# Recognizing a JAB domain protein with an antibody Fv

A tryptophan on a loop of the target, a JAB domain-containing protein from Gammaproteobacteria, nestles against the light chain of the starting antibody Fv. The heavy chain meets a target helix and the loops around it. All structures here, and every gain, loss or lack of change, are estimated by computation rather than measured.

Target sequence: MQFFIDLTEKQHDVIWRHLLPEGATQESAAFIFAEFHEDNKTLLLKAQDYFLVEQDGFIAQYDDYIELSDESRISIIKQAHQTNTALIELHSHPFDSPWSAAFSIADMNGFEETVPHMWWRLPGRPYAAIVVSPRGFDSLVWQKDPNSPECLSALRVDKKVLKPTGMTLGGKHVISK

Starting Fv: VH: DVQLQESGPGLVKPSQSLSLTCSVTGYSITKVKSVNWIRQFPGNKLEWMGYIWPRGMMFYNPSLKNRVSITRDTSKNQFFLKLNSVTAEDTARYYCTRFRKRYMYWGQGTLVTVSA VL: DIVMTQSQKFMSTSVGDRVSITCKASQNIGKYLAWYQQKPGQSPKLLIYSASNRKTGVPDRFTGSGSGTDFTLTINNMKSEDLADYFCQQILVLPLTFGAGTKLELK

Numbering runs sequentially along each chain, without an antibody numbering scheme. Each variant is built on and compared with the working design, the best one so far.

## Heavy Y51G

Heavy Y51, in CDR-H2, hydrogen bonds to N109 on the target helix. Swapping it for glycine is predicted to be very harmful, and the Fv can no longer be placed reliably. Removing the ring probably leaves a gap and loosens the loop, besides costing the hydrogen bond.

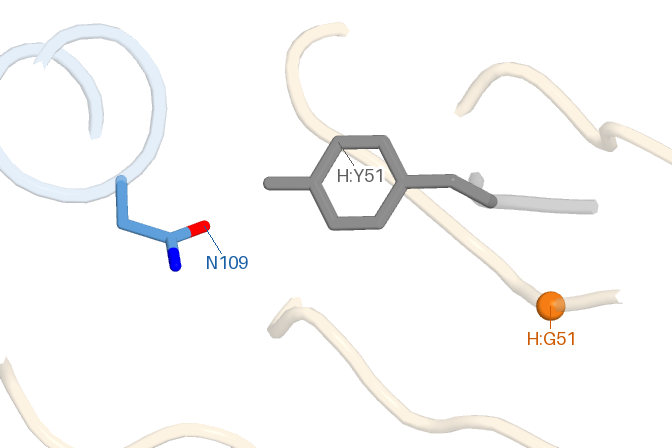
Heavy Y51G beside target N109, with the old side chain in gray, the new in orange and the target in blue. The close-ups each come from a single predicted structure, whose polar contacts are dashed; the text follows the consensus of the predictions, so the two can differ.

## Light K31Q+L92P

Light K31 in CDR-L1 forms a salt bridge with target D63, while light L92 in CDR-L3 rests on target F95 and W99. The variant underperforms in silico and yields no trustworthy arrangement of the complex. Either the lost charge pair or proline's constraint on the loop could be responsible.

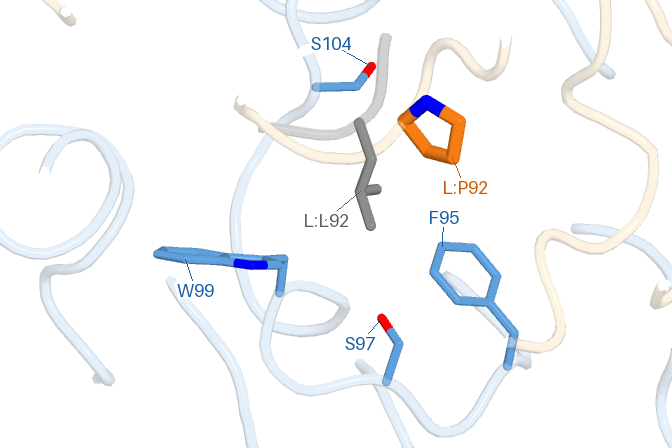
Light L92P with target F95, S97, W99 and S104.

## Heavy P54S

Heavy P54 in CDR-H2 lies against target E112 and N147. Serine here is computed to be strongly favorable, and the variant becomes the working design.

Heavy S54 hydrogen bonds through its backbone to target E112 and also bonds to the backbone of target N147. Proline has neither an amide hydrogen nor a hydroxyl, so serine probably suits these polar partners better. Nearby, heavy Y51 gains packing against target I105, although heavy R55 loses its salt bridge to target D145.

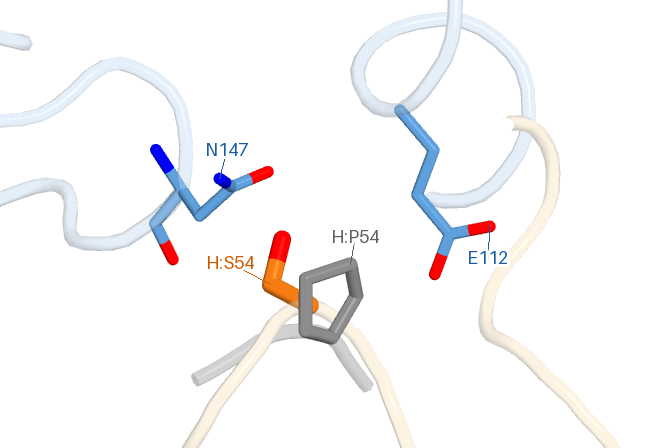
Heavy P54S with target E112 and N147.

## Heavy G56D + light V93S

Heavy G56 in CDR-H2 shares a backbone hydrogen bond with target S176, and light V93 in CDR-L3 leans on target W99. The pair outperforms the working design in silico, and both swaps are carried forward.

Heavy D56 only grazes target I175, S176 and K177, while light S93 still meets target W99. The benefit may be indirect, since heavy R55 regains its bridge to target D145 and the heavy S34 backbone bonds to target E112. Neither swap can be credited alone.

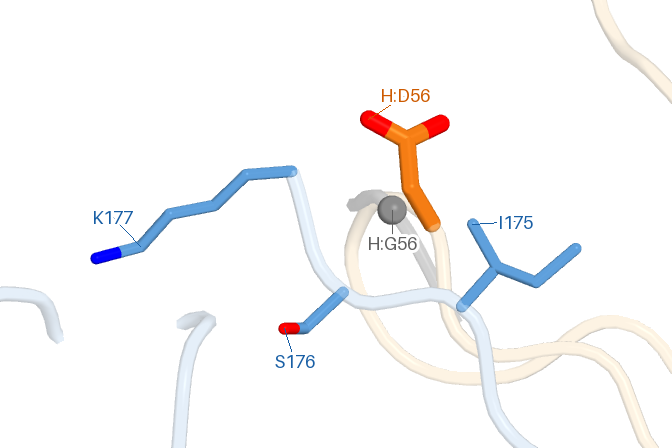
Heavy G56D with target I175, S176 and K177.

## Heavy R100H + light I91M

Heavy R100 in CDR-H3 makes a salt bridge with target E113, and light I91 in CDR-L3 brushes target D64, S104 and I105. The combination is predicted to be harmless but brings no gain, so it is not kept.

Heavy H100 scarcely reaches target N109, and light M91 only skims target S104 and I105. The salt bridge seems dispensable, perhaps because water competes well for both charges.

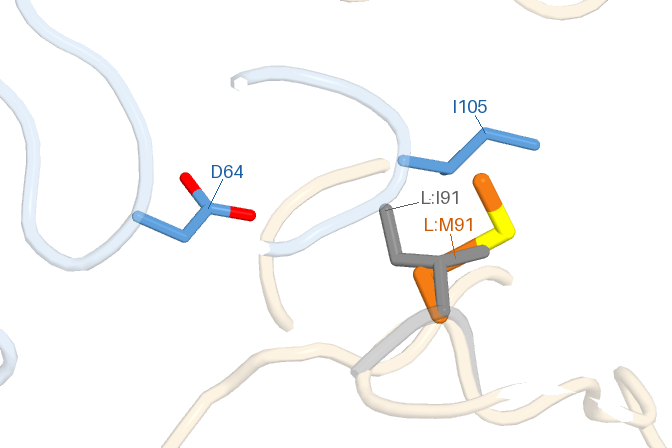
Light I91M with target D64 and I105.

## Heavy F59Y + light S52T

Heavy F59 in CDR-H2 sits against the hydrophobic target residues M108, L169 and V174. Light S52 in CDR-L2 has no lasting contact with the target. Together, the swaps are computed to be highly unfavorable.

Heavy Y59 lies against target H173 instead, and heavy W53 loses contact with target F111. Light T52 remains uninvolved, so suspicion falls on the tyrosine.

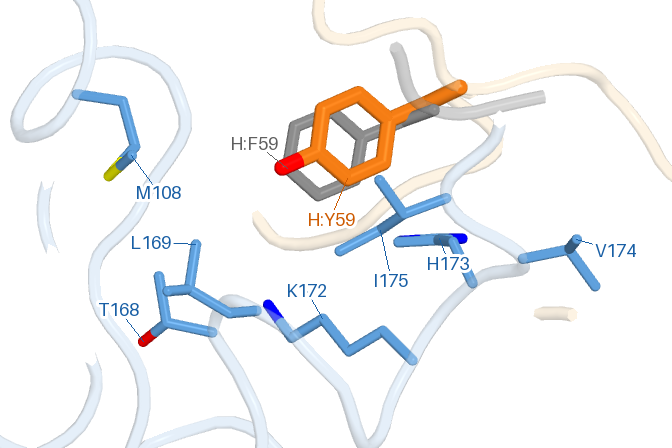
Heavy F59Y amid target residues including M108, L169, H173 and V174.

## Heavy F59Y

This swap alone adds a hydroxyl to the ring that touches target M108, L169 and V174. The variant underperforms by a wide margin in silico, showing that the tyrosine is enough to cause the loss.

Of those partners, only target V174 remains, and heavy W53 again parts from target F111. The patch probably fits a plain phenyl ring closely and accommodates added polarity or a different shape poorly.

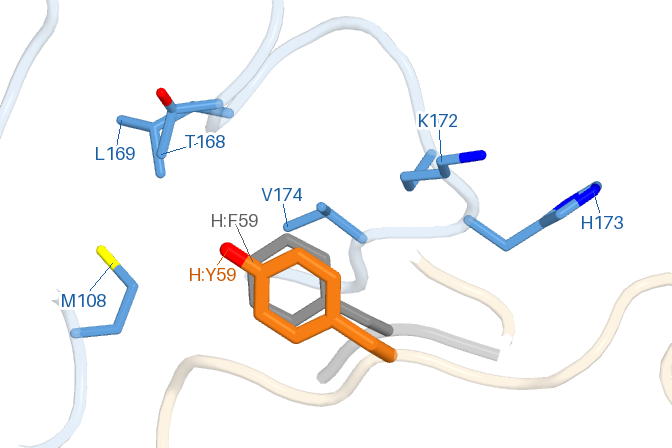
Heavy F59Y with target M108, T168, L169, K172, H173 and V174.

## Heavy F59Y + light Y32F

Light Y32 in CDR-L1 hydrogen bonds to target E27 and H93, with its ring against target D64, H93, F95 and S104. Here it loses its hydroxyl while heavy F59, on the hydrophobic patch, gains one. The result is predicted to be harmful.

Light F32 keeps the ring contacts without the hydrogen bonds. Heavy Y59 meets target L169 and I175, and heavy W53 once more loses target F111. New packing, of light Y49 on target Y62 and light L94 on target L169, may explain why the penalty is milder than for heavy F59Y alone.

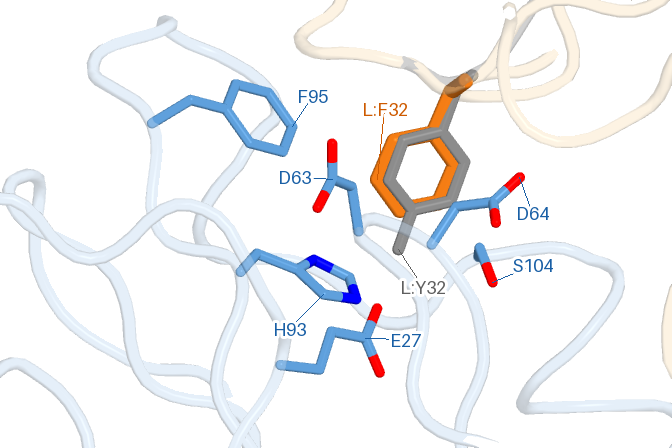
Light Y32F with target E27, D63, D64, H93, F95 and S104.

## Heavy F59W + light L94Y

Larger aromatics replace heavy F59, which covers target M108, L169 and V174, and light L94 in CDR-L3, which has no stable partner in the working design. The pair is computed to be unfavorable.

Heavy W59 bonds to the backbone of target T168 and retains target V174, while light Y94 reaches target I105. These additions apparently fail to make up for leaving target M108 and L169, though either swap could contribute to the loss.

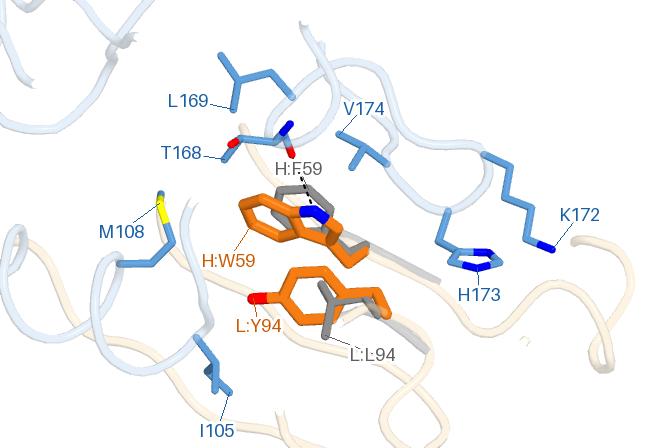
Heavy F59W + light L94Y with target residues including I105, M108, T168, L169 and V174.

## Heavy F59T + light N28Y

Heavy F59 gives up its ring on the hydrophobic patch. Tyrosine replaces light N28 in CDR-L1, which hydrogen bonds to the target D96 backbone and, through its own backbone, to target S97. The variant is predicted to be severely harmful.

Heavy T59 touches target H173, and light Y28 lies against target F95 and S97 without those bonds. Threonine is probably too small and polar for the patch, and the lost light-chain bonds may add to the cost.

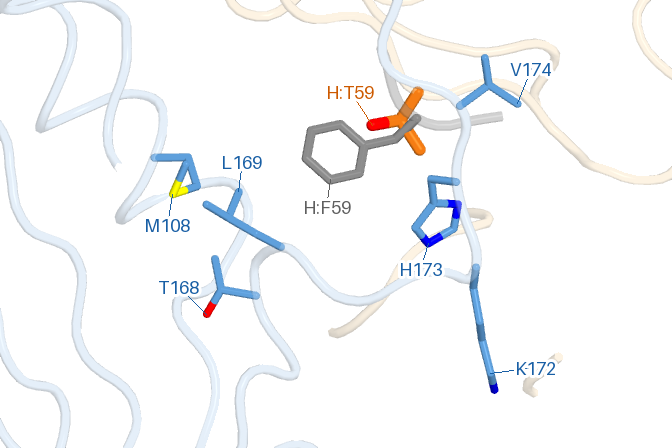
Heavy F59T near target residues including M108, L169, H173 and V174.

## Heavy D56W + light G30S

Heavy D56 lightly contacts the target's C-terminal tail, I175 to K177, and light G30 in CDR-L1 just reaches target F95. With both enlarged, the variant underperforms in silico.

Heavy W56 settles against target K177 and light S30 against target F95. However, heavy F59 trades target M108 and V174 for K172, which suggests that the added bulk disturbs more useful packing.

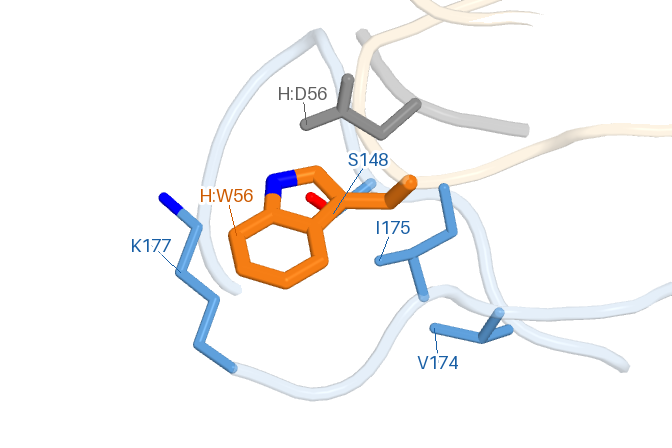
Heavy D56W with target S148, V174, I175 and K177.

## Heavy R100Q + light Y32F

These swaps remove the heavy R100 charge that pairs with target E113 and the light Y32 hydroxyl that bonds to target E27 and H93. The effect is computed to be neutral, and the working design stands.

Heavy Q100 finds no regular partner, while light F32 preserves the ring's packing. Neither polar interaction appears essential.

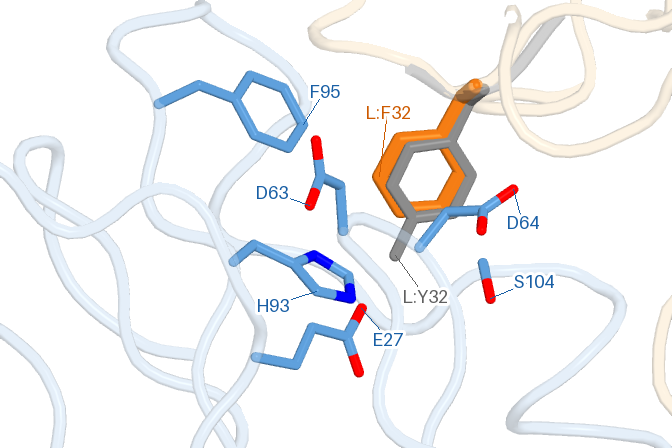
Light Y32F among target residues including E27, H93 and F95.

## Light Y32F

The hydroxyl linking light Y32 to target E27 and H93 is now removed by itself. The swap is predicted to be harmless, with no advantage, and is not adopted.

The ring still lies against target D64, H93, F95 and S104. The hydrogen bonds may do little more than repay the cost of taking the hydroxyl out of water.

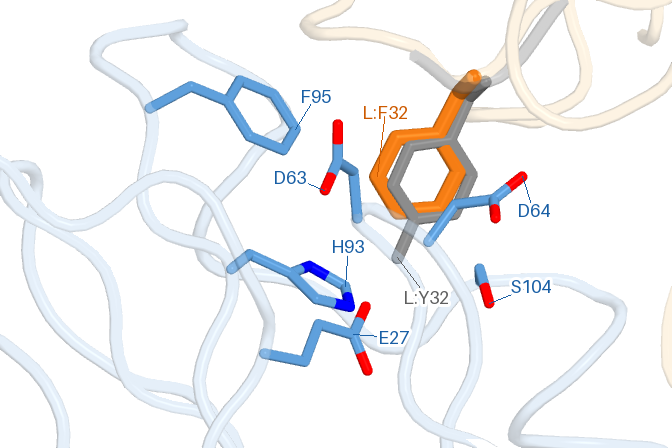
Light Y32F surrounded by target E27, D63, D64, H93, F95 and S104.

## Heavy M58I+F59Y

In CDR-H2, heavy M58 makes glancing contact with target H173, V174 and I175, next to heavy F59 on the hydrophobic patch. The double swap is computed to be strongly unfavorable.

Heavy I58 grazes target S176 and K177, heavy Y59 keeps only target V174, and the heavy F99 backbone loses its bond to target N109. The tyrosine alone could account for this outcome, so the effect of isoleucine is unclear.

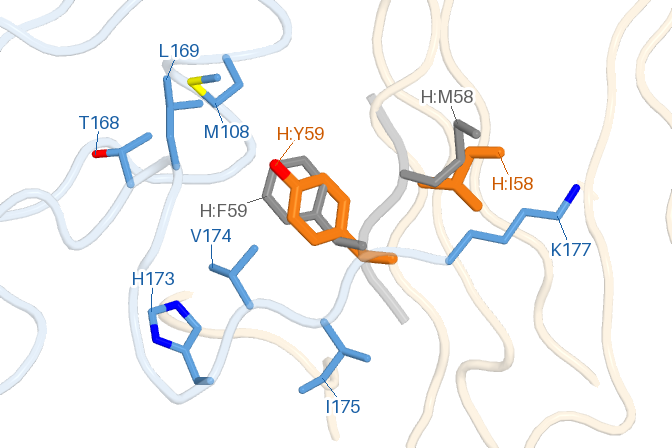
Heavy M58I+F59Y with target residues including M108, L169, V174 and K177.

## Heavy R100H + light P95Q

Histidine again replaces heavy R100, the salt-bridge partner of target E113. Glutamine replaces light P95 in CDR-L3, which has no persistent target contact in the working design. The combination is predicted to be helpful, and both swaps are kept.

Heavy H100 only brushes target N109 and light Q95 makes no steady contact, so their own interactions do not explain the gain. Elsewhere, heavy W53 gains target N147, heavy M57 gains target K172, and heavy M58 pairs backbones with target H173, while heavy K33 and S34 lose some contacts. The loops may be settling differently. Heavy R100H is neutral alongside light I91M, which hints at a role for light P95Q, but neither is tested alone.

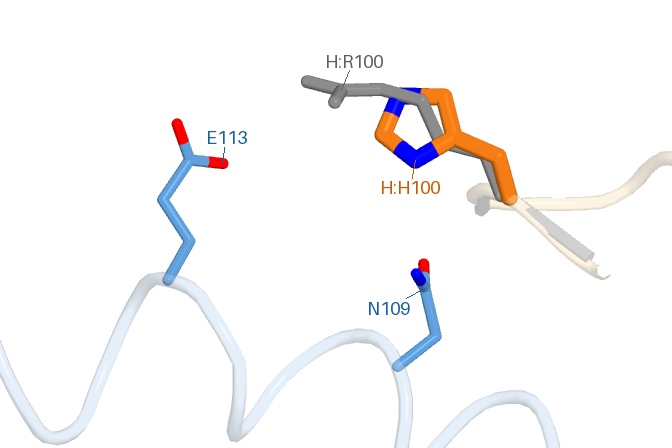
Heavy R100H with target N109 and E113.

## The resulting design

The best design overall carries heavy P54S+G56D+R100H and light V93S+P95Q. It far outperforms the starting Fv in silico, and its interface is modelled with confidence.

Final Fv: VH: DVQLQESGPGLVKPSQSLSLTCSVTGYSITKVKSVNWIRQFPGNKLEWMGYIWSRDMMFYNPSLKNRVSITRDTSKNQFFLKLNSVTAEDTARYYCTRFHKRYMYWGQGTLVTVSA VL: DIVMTQSQKFMSTSVGDRVSITCKASQNIGKYLAWYQQKPGQSPKLLIYSASNRKTGVPDRFTGSGSGTDFTLTINNMKSEDLADYFCQQILSLQLTFGAGTKLELK

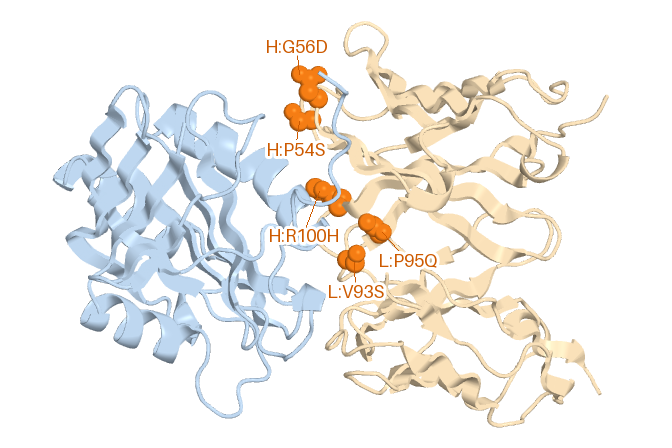
The final complex, with the target in pale blue, the binder in pale orange and side chains that differ from the start as orange spheres.

## What this target wants from a binder

The predictions favor a CDR-H2 that combines aromatic packing with a small hydrogen-bonding residue. Heavy Y51 rests on target I105, heavy W53 on target M108 and F111, and heavy F59 on target L169. Beside target E112 and N147, serine is strongly preferred to proline at heavy 54.

In the modelled complex, heavy F99 also covers the target helix, and heavy R102 meets target Y62 and Y65. Light Y32 and L92 engage the loop bearing target F95 and W99, and phenylalanine serves equally well at light 32. Positive side chains at heavy R55, heavy R98 and light K31 pair with target D145, E112 and D63 respectively, though none is tested in isolation. The charge at heavy 100 appears optional.

The predictions argue most clearly against glycine at heavy 51 and tyrosine at heavy 59. Paired swaps also cast doubt on tryptophan or threonine at heavy 59, added bulk at heavy 56 and light 30, and light K31Q+L92P. They favor keeping the CDR-H2 rings intact and adjusting the loop residues around them.